# Reading the interface between a minibinder and a HutD-family protein

The target is a HutD-family protein from Pseudoclavibacter.

Target sequence: MKIVTPQSLPRERLGTDLRSGSVHEIWRDPDDEVDPRWSLSLVDVKRNVKSLHRPEGTVDHWLGISGPQLRLVDGTRQEKVRADHQIVVESTTPLLLLRSSIGRAKSTRLLRVTRKSEMQPIILGRVFVSDPVEFDTDVRAIYLISGRLRVADTDLAEGEAAIFDDTVPPVMHSDGAFVATMAIPCVEVPQGS

Starting binder sequence: SIRIYFIDLRLTSSRNPDGGRRGTRQVELYAYLSSDVSPEDRRVVESFARRQARRFQRFLRRR

In silico complex, binder last:
Amino acid sequence: MKIVTPQSLPRERLGTDLRSGSVHEIWRDPDDEVDPRWSLSLVDVKRNVKSLHRPEGTVDHWLGISGPQLRLVDGTRQEKVRADHQIVVESTTPLLLLRSSIGRAKSTRLLRVTRKSEMQPIILGRVFVSDPVEFDTDVRAIYLISGRLRVADTDLAEGEAAIFDDTVPPVMHSDGAFVATMAIPCVEVPQGS
Amino acid sequence: SIRIYFIDLRLTSSRNPDGGRRGTRQVELYAYLSSDVSPEDRRVVESFARRQARRFQRFLRRR
């Protein structure tokens, strides 16, 4: 298990305008490669992003964490980012991120996974933990949105992540926490002829 | 063509009274997928959602 504190990591630009927000990469797999199979990032959007690019052959998964409403626009389609379900963007057409001004100048915070298109679907979700729990072995990472969470014998602070790249998720304890999860489900072997 | 998929995975923990102890906890997990999600992706997501729900339920019962 590896603990990641995104705010202690190098801040990357969101889009081409430095004022639009920031990206902190939480983890990539393989972690020693320039072109990983997937990457998990924390994204803070302060202003509209006119054109967010990613390489061909990749798919994005987005989950809302906090802050004002944000819309993802892909040509003629648009979807609101939510905290209770993810949005999957398969097209690599540059993505428009449109903020609602309801929350004034607050950033909109999201989790983003970019994966190779040949991978199985990645599942982003949110869970409220009020008792000891075990997550499925396919859960590869968690992010503590709010509250207190103990992961095995380690206390996770709000805004920190735990990565289970080569281990199973341990038992977790809380009396009230919202936790984001990232799972990479095992896929059944397709039946041949 | 270009698509944005919805995959709605909702996990809740609720507390219920029981006859023997204060509150029997139940977990409700919903996998909601928009109509343009492929049958393969739907199967994978729904299978994971069910496994996660069973794991939460079994663990809560051990308490």

All structures and binding outcomes here are computed predictions, not measurements.

## The strand tip, loop and helix

In the starting binder, the first baseline, I2 rests against target D74 and S91, while helix residue R55 forms a salt bridge with target E134 and contacts F135. Is I2→S/R55→L bad news for predicted binding?

No, it is good news, and this mutant becomes the baseline. S2 hydrogen-bonds to target D74 and S91, so a small hydroxyl plausibly suits this polar spot. L55 lies against target E134 and D136, while binder R58 takes over the salt bridge. Either mutation could account for the gain.

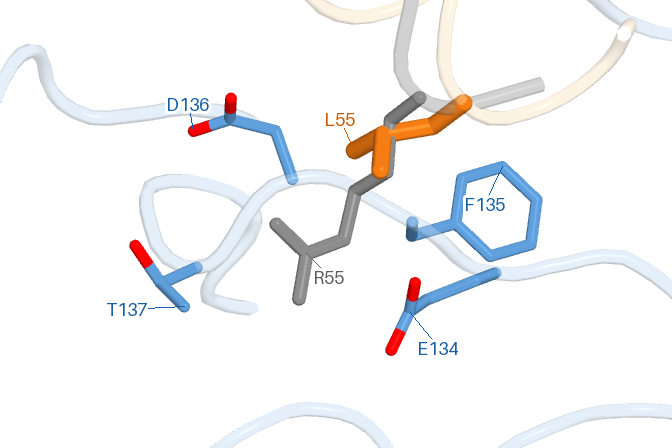
R55→L beside target E134, F135 and D136, with the old side chain gray, the new one orange and target residues blue. Only one of the repeated predictions is pictured each time, with dashes for its possible hydrogen bonds; a bond that most other predictions lack is treated as absent in the text.

Binder R10 leans on target D84, and R25 forms a hydrogen bond to target S130 and a salt bridge with D131. Is R10→N/R25→T likely to make the binder stickier?

No, predicted binding is about unchanged, so the baseline stays. Both shorter side chains only graze the target, but binder T12 and S13 gain contacts with target F128 and S130, which may compensate.

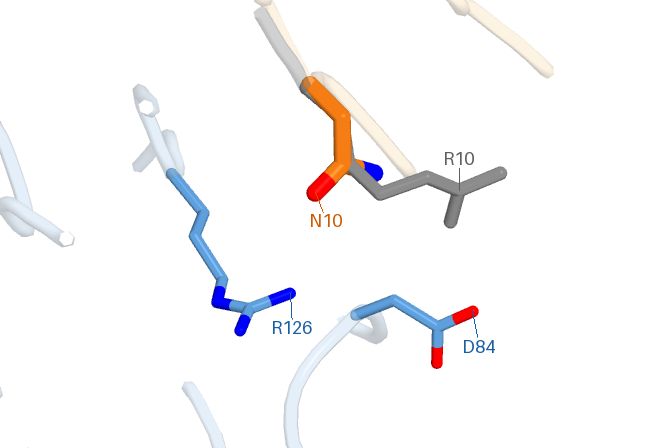
R10→N near target D84 and R126.

Binder S13 hydrogen-bonds to target S130, and F48 sits among target I123, D136, D138, V139 and A183. Does S13→Y/F48→I strengthen, weaken or preserve modelled binding?

It weakens it greatly, by this estimate, and is dropped. No reliable binding arrangement emerges, leaving no contacts to interpret. Tyrosine might crowd the serine's site, or isoleucine might fill the ring's space poorly.

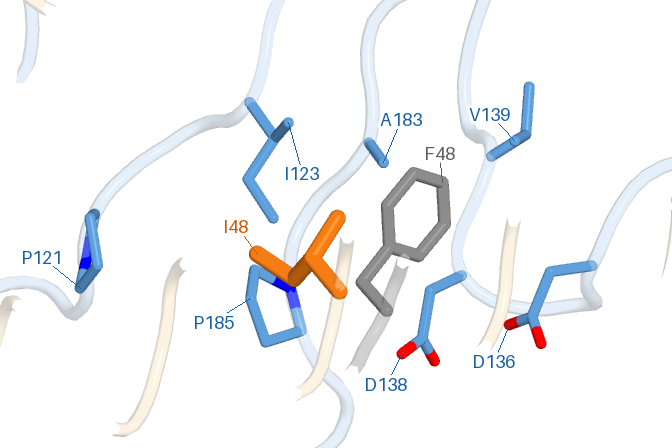
F48→I, with the mutant laid onto the earlier pose, among target I123, D136, D138, V139 and A183.

## The strand's pairing with the target

Binder S2 hydrogen-bonds to target D74 and S91. Y5 pairs its backbone with target V88, covers V88 and E90, and hydrogen-bonds to E90. F56 touches target V127, V133 and F135. Do the predictions give S2→I/Y5→V/F56→M priority?

No, predicted binding falls, and the baseline holds. The strand slips by two residues: binder V5 now pairs with target Q86, R3 with V88, and I2 moves to where I4 sat. M56 still touches target V127 and V133. An extra isoleucine and a missing tyrosine may together favor this shifted alignment.

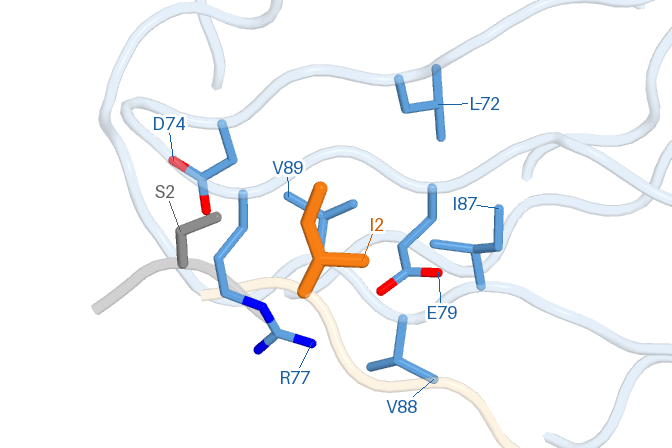
S2→I, with the old binder laid onto the new pose, near target L72, D74, R77, E79 and I87.

Binder Y5 covers target V88 and E90, while D8 hydrogen-bonds to target H85 and the backbone of Q86. Would Y5→V/D8→E be bad news for predicted binding?

Yes, it would, so the mutant is set aside. V5 keeps its backbone pairing but cannot make the hydroxyl's bond to target E90. E8 touches target H85 without the old hydrogen bonds, and binder I7 and L11 also lose backbone bonds. The strand seems less securely attached, though either mutation could be responsible.

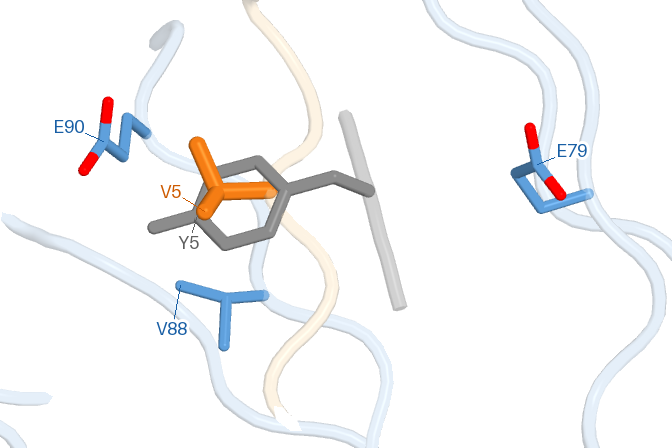
Y5→V beside target E79, V88 and E90.

## The strand's middle and the helix face

Binder L9 pairs through its backbone with target R126, and F56 lies against target V127, V133 and F135. Is a stickier binder expected from L9→I/F56→M?

Yes, it is likely stickier, and it becomes the baseline. I9 keeps the pairing, and M56 keeps target V127 and V133 while losing F135. These contacts do not explain the gain. Isoleucine's preference for strands or methionine's flexible fit might contribute.

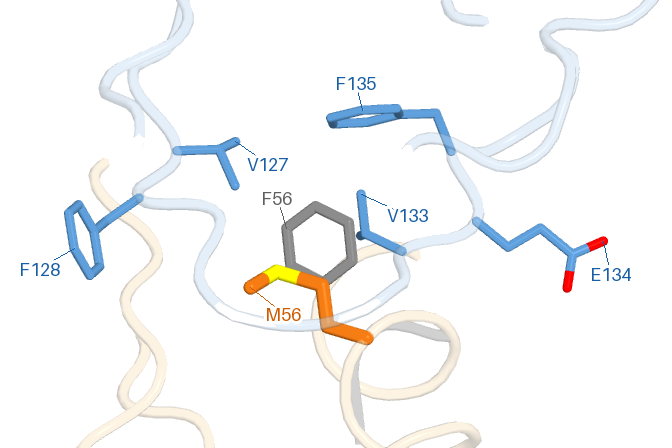
F56→M near target V127, V133 and F135.

Binder I9 pairs with target R126, and F59 spreads over target P132, V133, E134 and V171. What is the best estimate for binding after I9→V/F59→A: stronger, weaker or preserved?

Preserved, by this estimate, so the baseline stays. V9 retains the pairing, A59 merely brushes target P132, and binder R62 replaces R58 in the salt bridge to target E134. A large ring at position 59 appears dispensable.

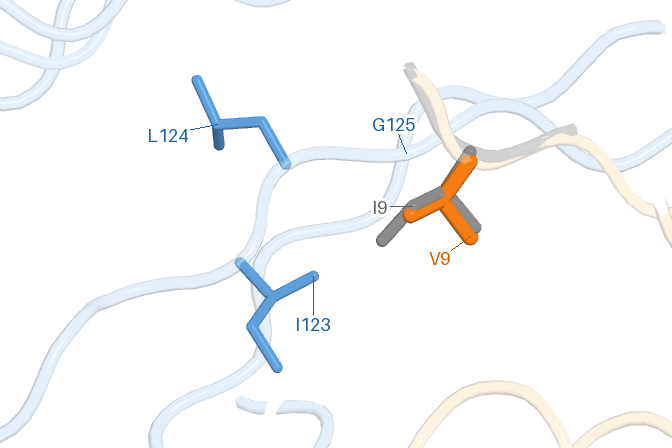
I9→V beside target I123, L124 and G125.

Binder R15 has no lasting target contact, whereas F48 nestles among target I123, D136, D138, V139 and A183. Should R15→K/F48→Y be prioritized for making?

There is no particular reason, since predicted binding is about unchanged, and the baseline remains. K15 also stays clear of the target, and Y48 keeps the ring's contacts except target D138. This partly hydrophobic, partly acidic site seems to accept either aromatic side chain.

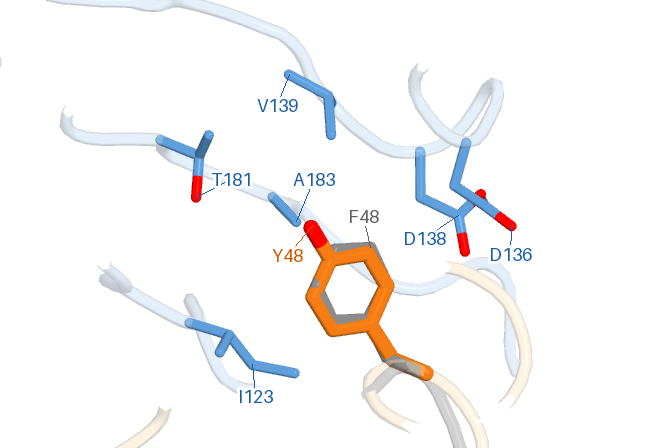
F48→Y among target I123, D136, D138, V139 and A183.

## The strand near target V88 and E90

In the present baseline, binder S2 sits loosely by target D74, R77 and S91, Y5 grips target V88 and E90, and F59 covers target P132 to E134 and V171. Is S2→I/Y5→G/F59→A bad news for modelled binding?

Yes, very bad news, and it is discarded. I2 touches target V73, D74 and V89, but G5 only skims Q86, and binder R3 loses its pairing with target E90. A59 retains little contact. Since that alanine was tolerated earlier, the strand mutations are likelier causes. Glycine both removes the side chain and tends to destabilize strands.

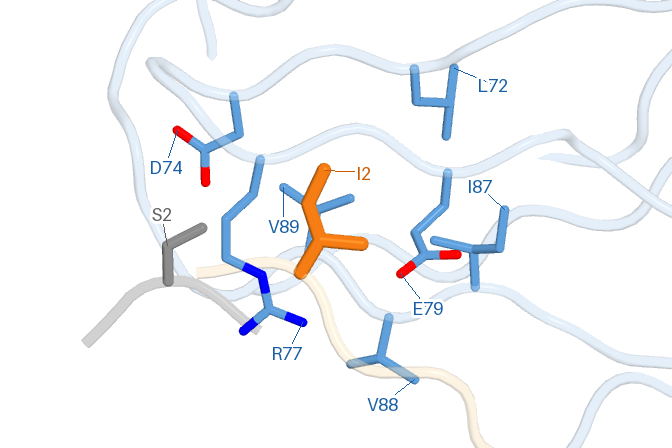
S2→I, with the old binder laid onto the new pose, near target L72, D74, I87 and V89.

Binder I4 fits among target L72, D74, R77, E79, I87 and V89, next to binder Y5 on target V88 and E90. Is I4→V/Y5→V likely to make the binder stickier?

No, it is predicted to be far less sticky and is not kept. V4 reaches only target E79 and I87, and V5 retains just its backbone pairing. Valine suits strands in general, but these sites probably need more reach.

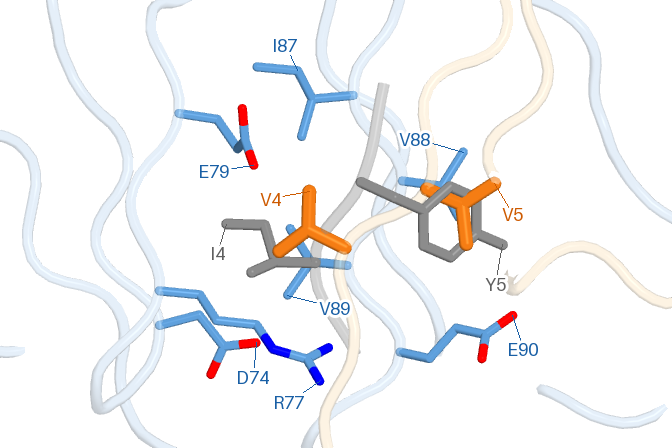
I4→V/Y5→V near target D74, E79, I87, V88, V89 and E90.

Binder I4 and Y5 hold those same sites, and D8 hydrogen-bonds to target H85 and Q86. Would I4→V/Y5→V/D8→N strengthen, weaken or preserve computed binding?

It would weaken it sharply, so the baseline stands. V4 touches target D74 and E79, V5 touches V88, and N8 contacts H85 without hydrogen bonding. Binder I9 and L11 lose backbone bonds to target R126 and F128. Neutralizing position 8 does not rescue the paired valines.

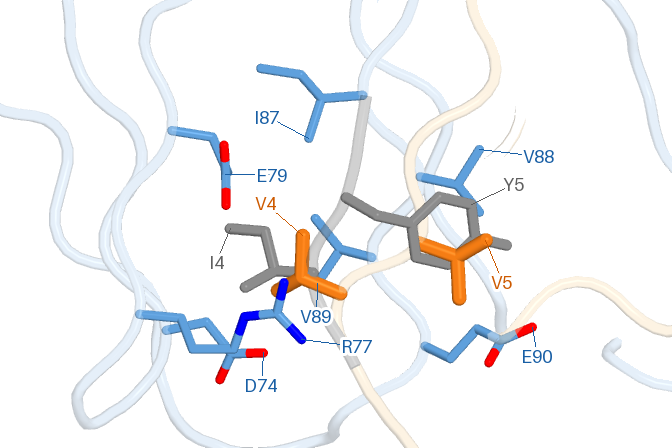
I4→V/Y5→V beside target D74, R77, E79, V88 and E90.

Binder Y5 hydrogen-bonds to target E90 and covers V88, R15 makes no stable contact, and R25 forms a salt bridge with target D131. Does Y5→R/R15→H/R25→I deserve priority?

No, predicted binding falls steeply, and the mutant is passed over. R5 gains a salt bridge with target E90 but no longer covers V88. H15 grazes target S130 and D131, and I25 loses contact. Because the R25 bridge was expendable earlier, the likelier explanation is that charge pairing cannot replace the tyrosine ring.

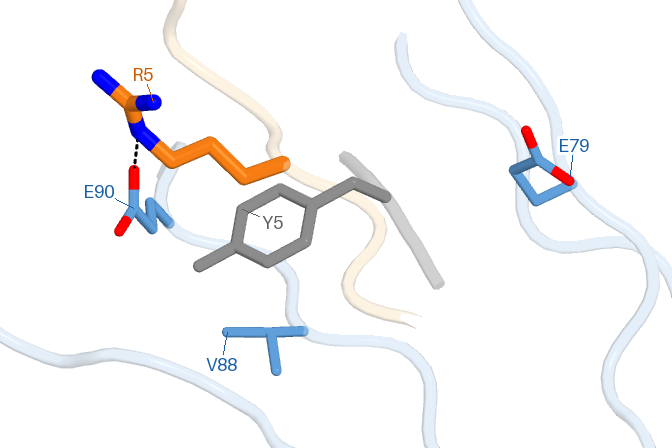
Y5→R beside target E79, V88 and E90.

## Around target residues 126 to 134

Binder L11 pairs with target R126 and F128 and touches V127. R25 bridges to target D131, and F59 covers target P132 to E134 and V171. Is L11→H/R25→P/F59→V bad news for predicted binding?

No, it is good news, and this becomes the baseline. H11 preserves the leucine's contacts, P25 has no lasting contact, and V59 keeps all but target V171. Binder R62 replaces R58 as the partner of target E134. The contacts offer no clear reason for the gain, and no single mutation can be credited.

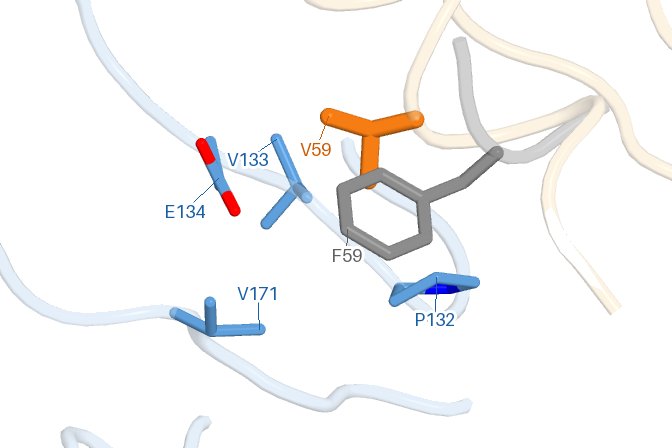
F59→V near target P132, V133, E134 and V171.

## Side chains along the strand and helix

Binder I4 fills the site around target L72, I87 and V89. F6 lightly touches target E79, Q86 and I87, and I7 bonds to target Q86 and leans on V88. Should I4→R/F6→Q/I7→V be expected to make the binder stickier?

No, it is likely far less sticky, and the baseline stays. Q6 hydrogen-bonds to target H85 and V7 still pairs with Q86, but R4 leaves the isoleucine's site, and binder R3 and Y5 lose their bonds to target E90. A long, charged side chain may fit poorly at position 4.

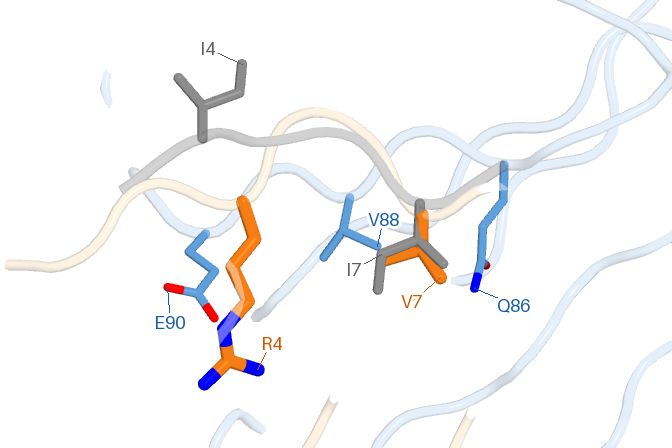
I4→R/I7→V, with the old binder laid onto the new pose, near target Q86, V88 and E90.

Binder Y5 lies over target V88 and E90, and L55 rests on target E134 and F135. Is Y5→V/L55→R estimated to strengthen, weaken or preserve binding?

It weakens it greatly, by this estimate, and is dropped. R55 regains its salt bridge with target E134, but V5 loses E90, and binder D8 loses its hydrogen bond to target H85. The pattern resembles other V5 mutants, although reversing the earlier change at position 55 may add to the cost.

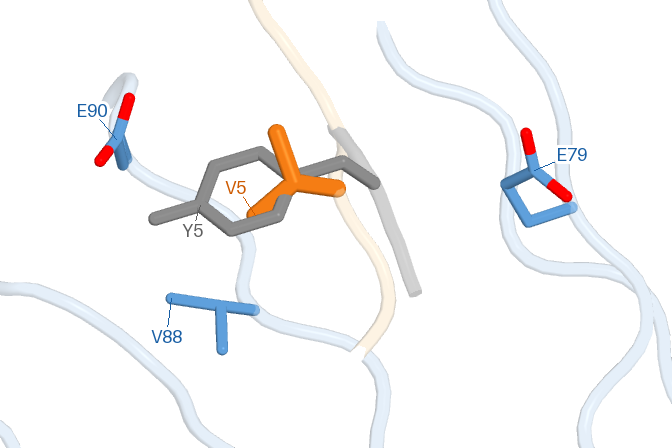
Y5→V near target E79, V88 and E90.

Binder S2 hydrogen-bonds to target D74, H11 pairs with target R126 and F128, and S14 just reaches target S130. Is S2→I/H11→L/S14→L one to prioritize?

No, predicted binding drops sharply, so the baseline holds. I2 touches target S91 without the hydrogen bond, L11 loses the R126 pairing, and L14 finds no stable partner. Binder I4 also loses target L72, I87 and V89, suggesting that the strand's tip is poorly seated.

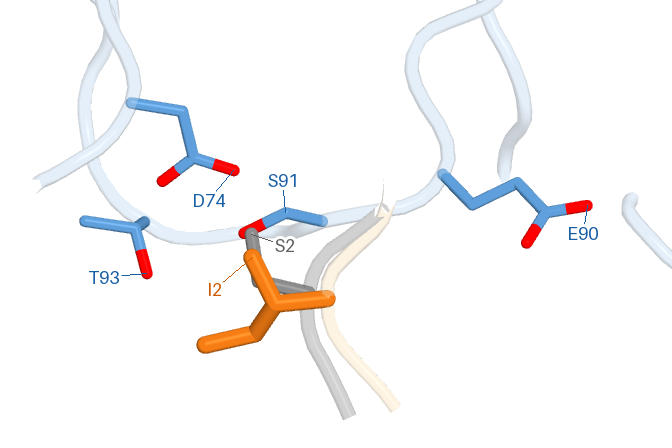
S2→I near target D74, E90 and S91.

Binder I4 contacts target L72, D74, R77, E79, I87 and V89, and helix residue V44 touches target P185. Does I4→R/V44→I spell bad news for modelled binding?

Yes, very bad news, and it is not adopted. I44 adds contact with target P121. R4 forms a salt bridge with target D74, but sits near the like-charged R77 and loses L72 and I87. The lost hydrophobic fit and the repulsion probably outweigh the bridge.

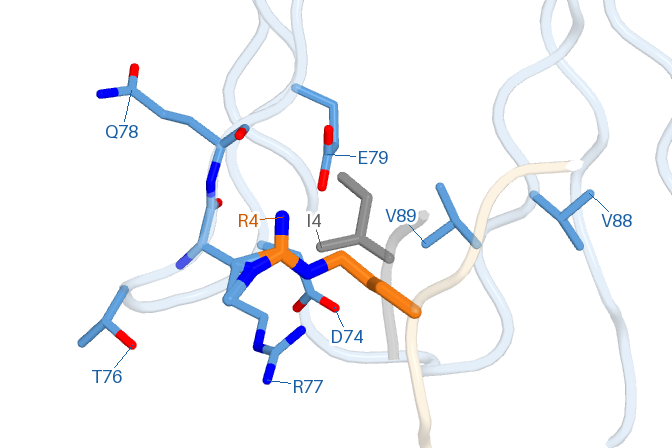
I4→R among target D74, R77, E79 and V89.

Binder R3 makes both a backbone bond and a salt bridge with target E90. R15 touches target D131, and D41 rests on target P121 near the like-charged E90. Is R3→I/R15→W/D41→E likely to make the binder stickier?

No, it is predicted to be much less sticky, and the baseline remains. I3 only brushes target E79, W15 has no lasting contact, and E41 keeps the same neighbors. Binder S2 and I4 lose contacts too, so R3 may help align the strand, though its role is not isolated.

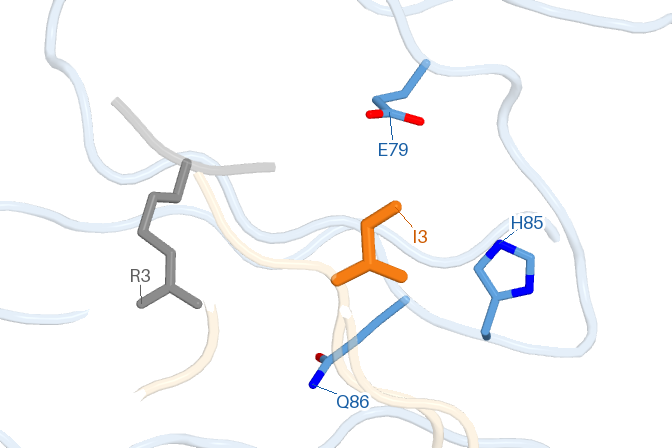
R3→I, with the old binder laid onto the new pose, near target E79, H85 and Q86.

## What this target wants

The best design carries I2→S/L9→I/L11→H/R25→P/R55→L/F56→M/F59→V. Its predicted binding is far better than the starting binder's, and its interface is modelled with confidence.

Final binder sequence: SSRIYFIDIRHTSSRNPDGGRRGTPQVELYAYLSSDVSPEDRRVVESFARRQARLMQRVLRRR

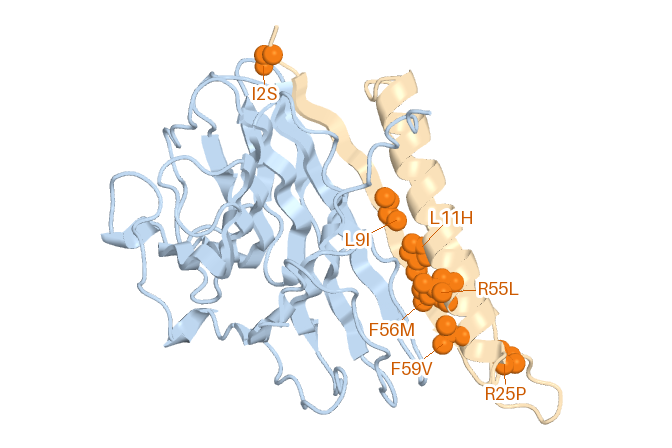
The final complex, with the target pale blue, the binder pale orange and side chains that differ from the start shown as orange spheres.

The predictions favor a binder strand that pairs with target Q86, V88 and E90, then with R126 and F128. Near its tip, they favor a small hydroxyl at binder position 2, arginine at 3 facing target E90, isoleucine at 4 reaching target L72, I87 and V89, and tyrosine at 5 covering V88 while bonding to E90. Farther along, binder D8 and S13 supply short polar side chains for target H85 and S130, and position 9 accepts isoleucine or valine.

On the binder's helix, the predictions favor an aromatic ring at 48, against target I123, V139 and A183, and moderately sized hydrophobic residues at 55, 56 and 59. Binder R51 and R62 complement the acidic target residues D136, D138 and E134, while the salt bridge from position 25 appears optional.

Mutations always came in groups, so individual roles remain inferences. Still, every mutant that replaced binder I4 or Y5, or restored isoleucine at position 2, had weaker predicted binding. The predictions argue against shrinking the side chains at 4 and 5, trading their fit for a salt bridge, or shifting the strand's alignment.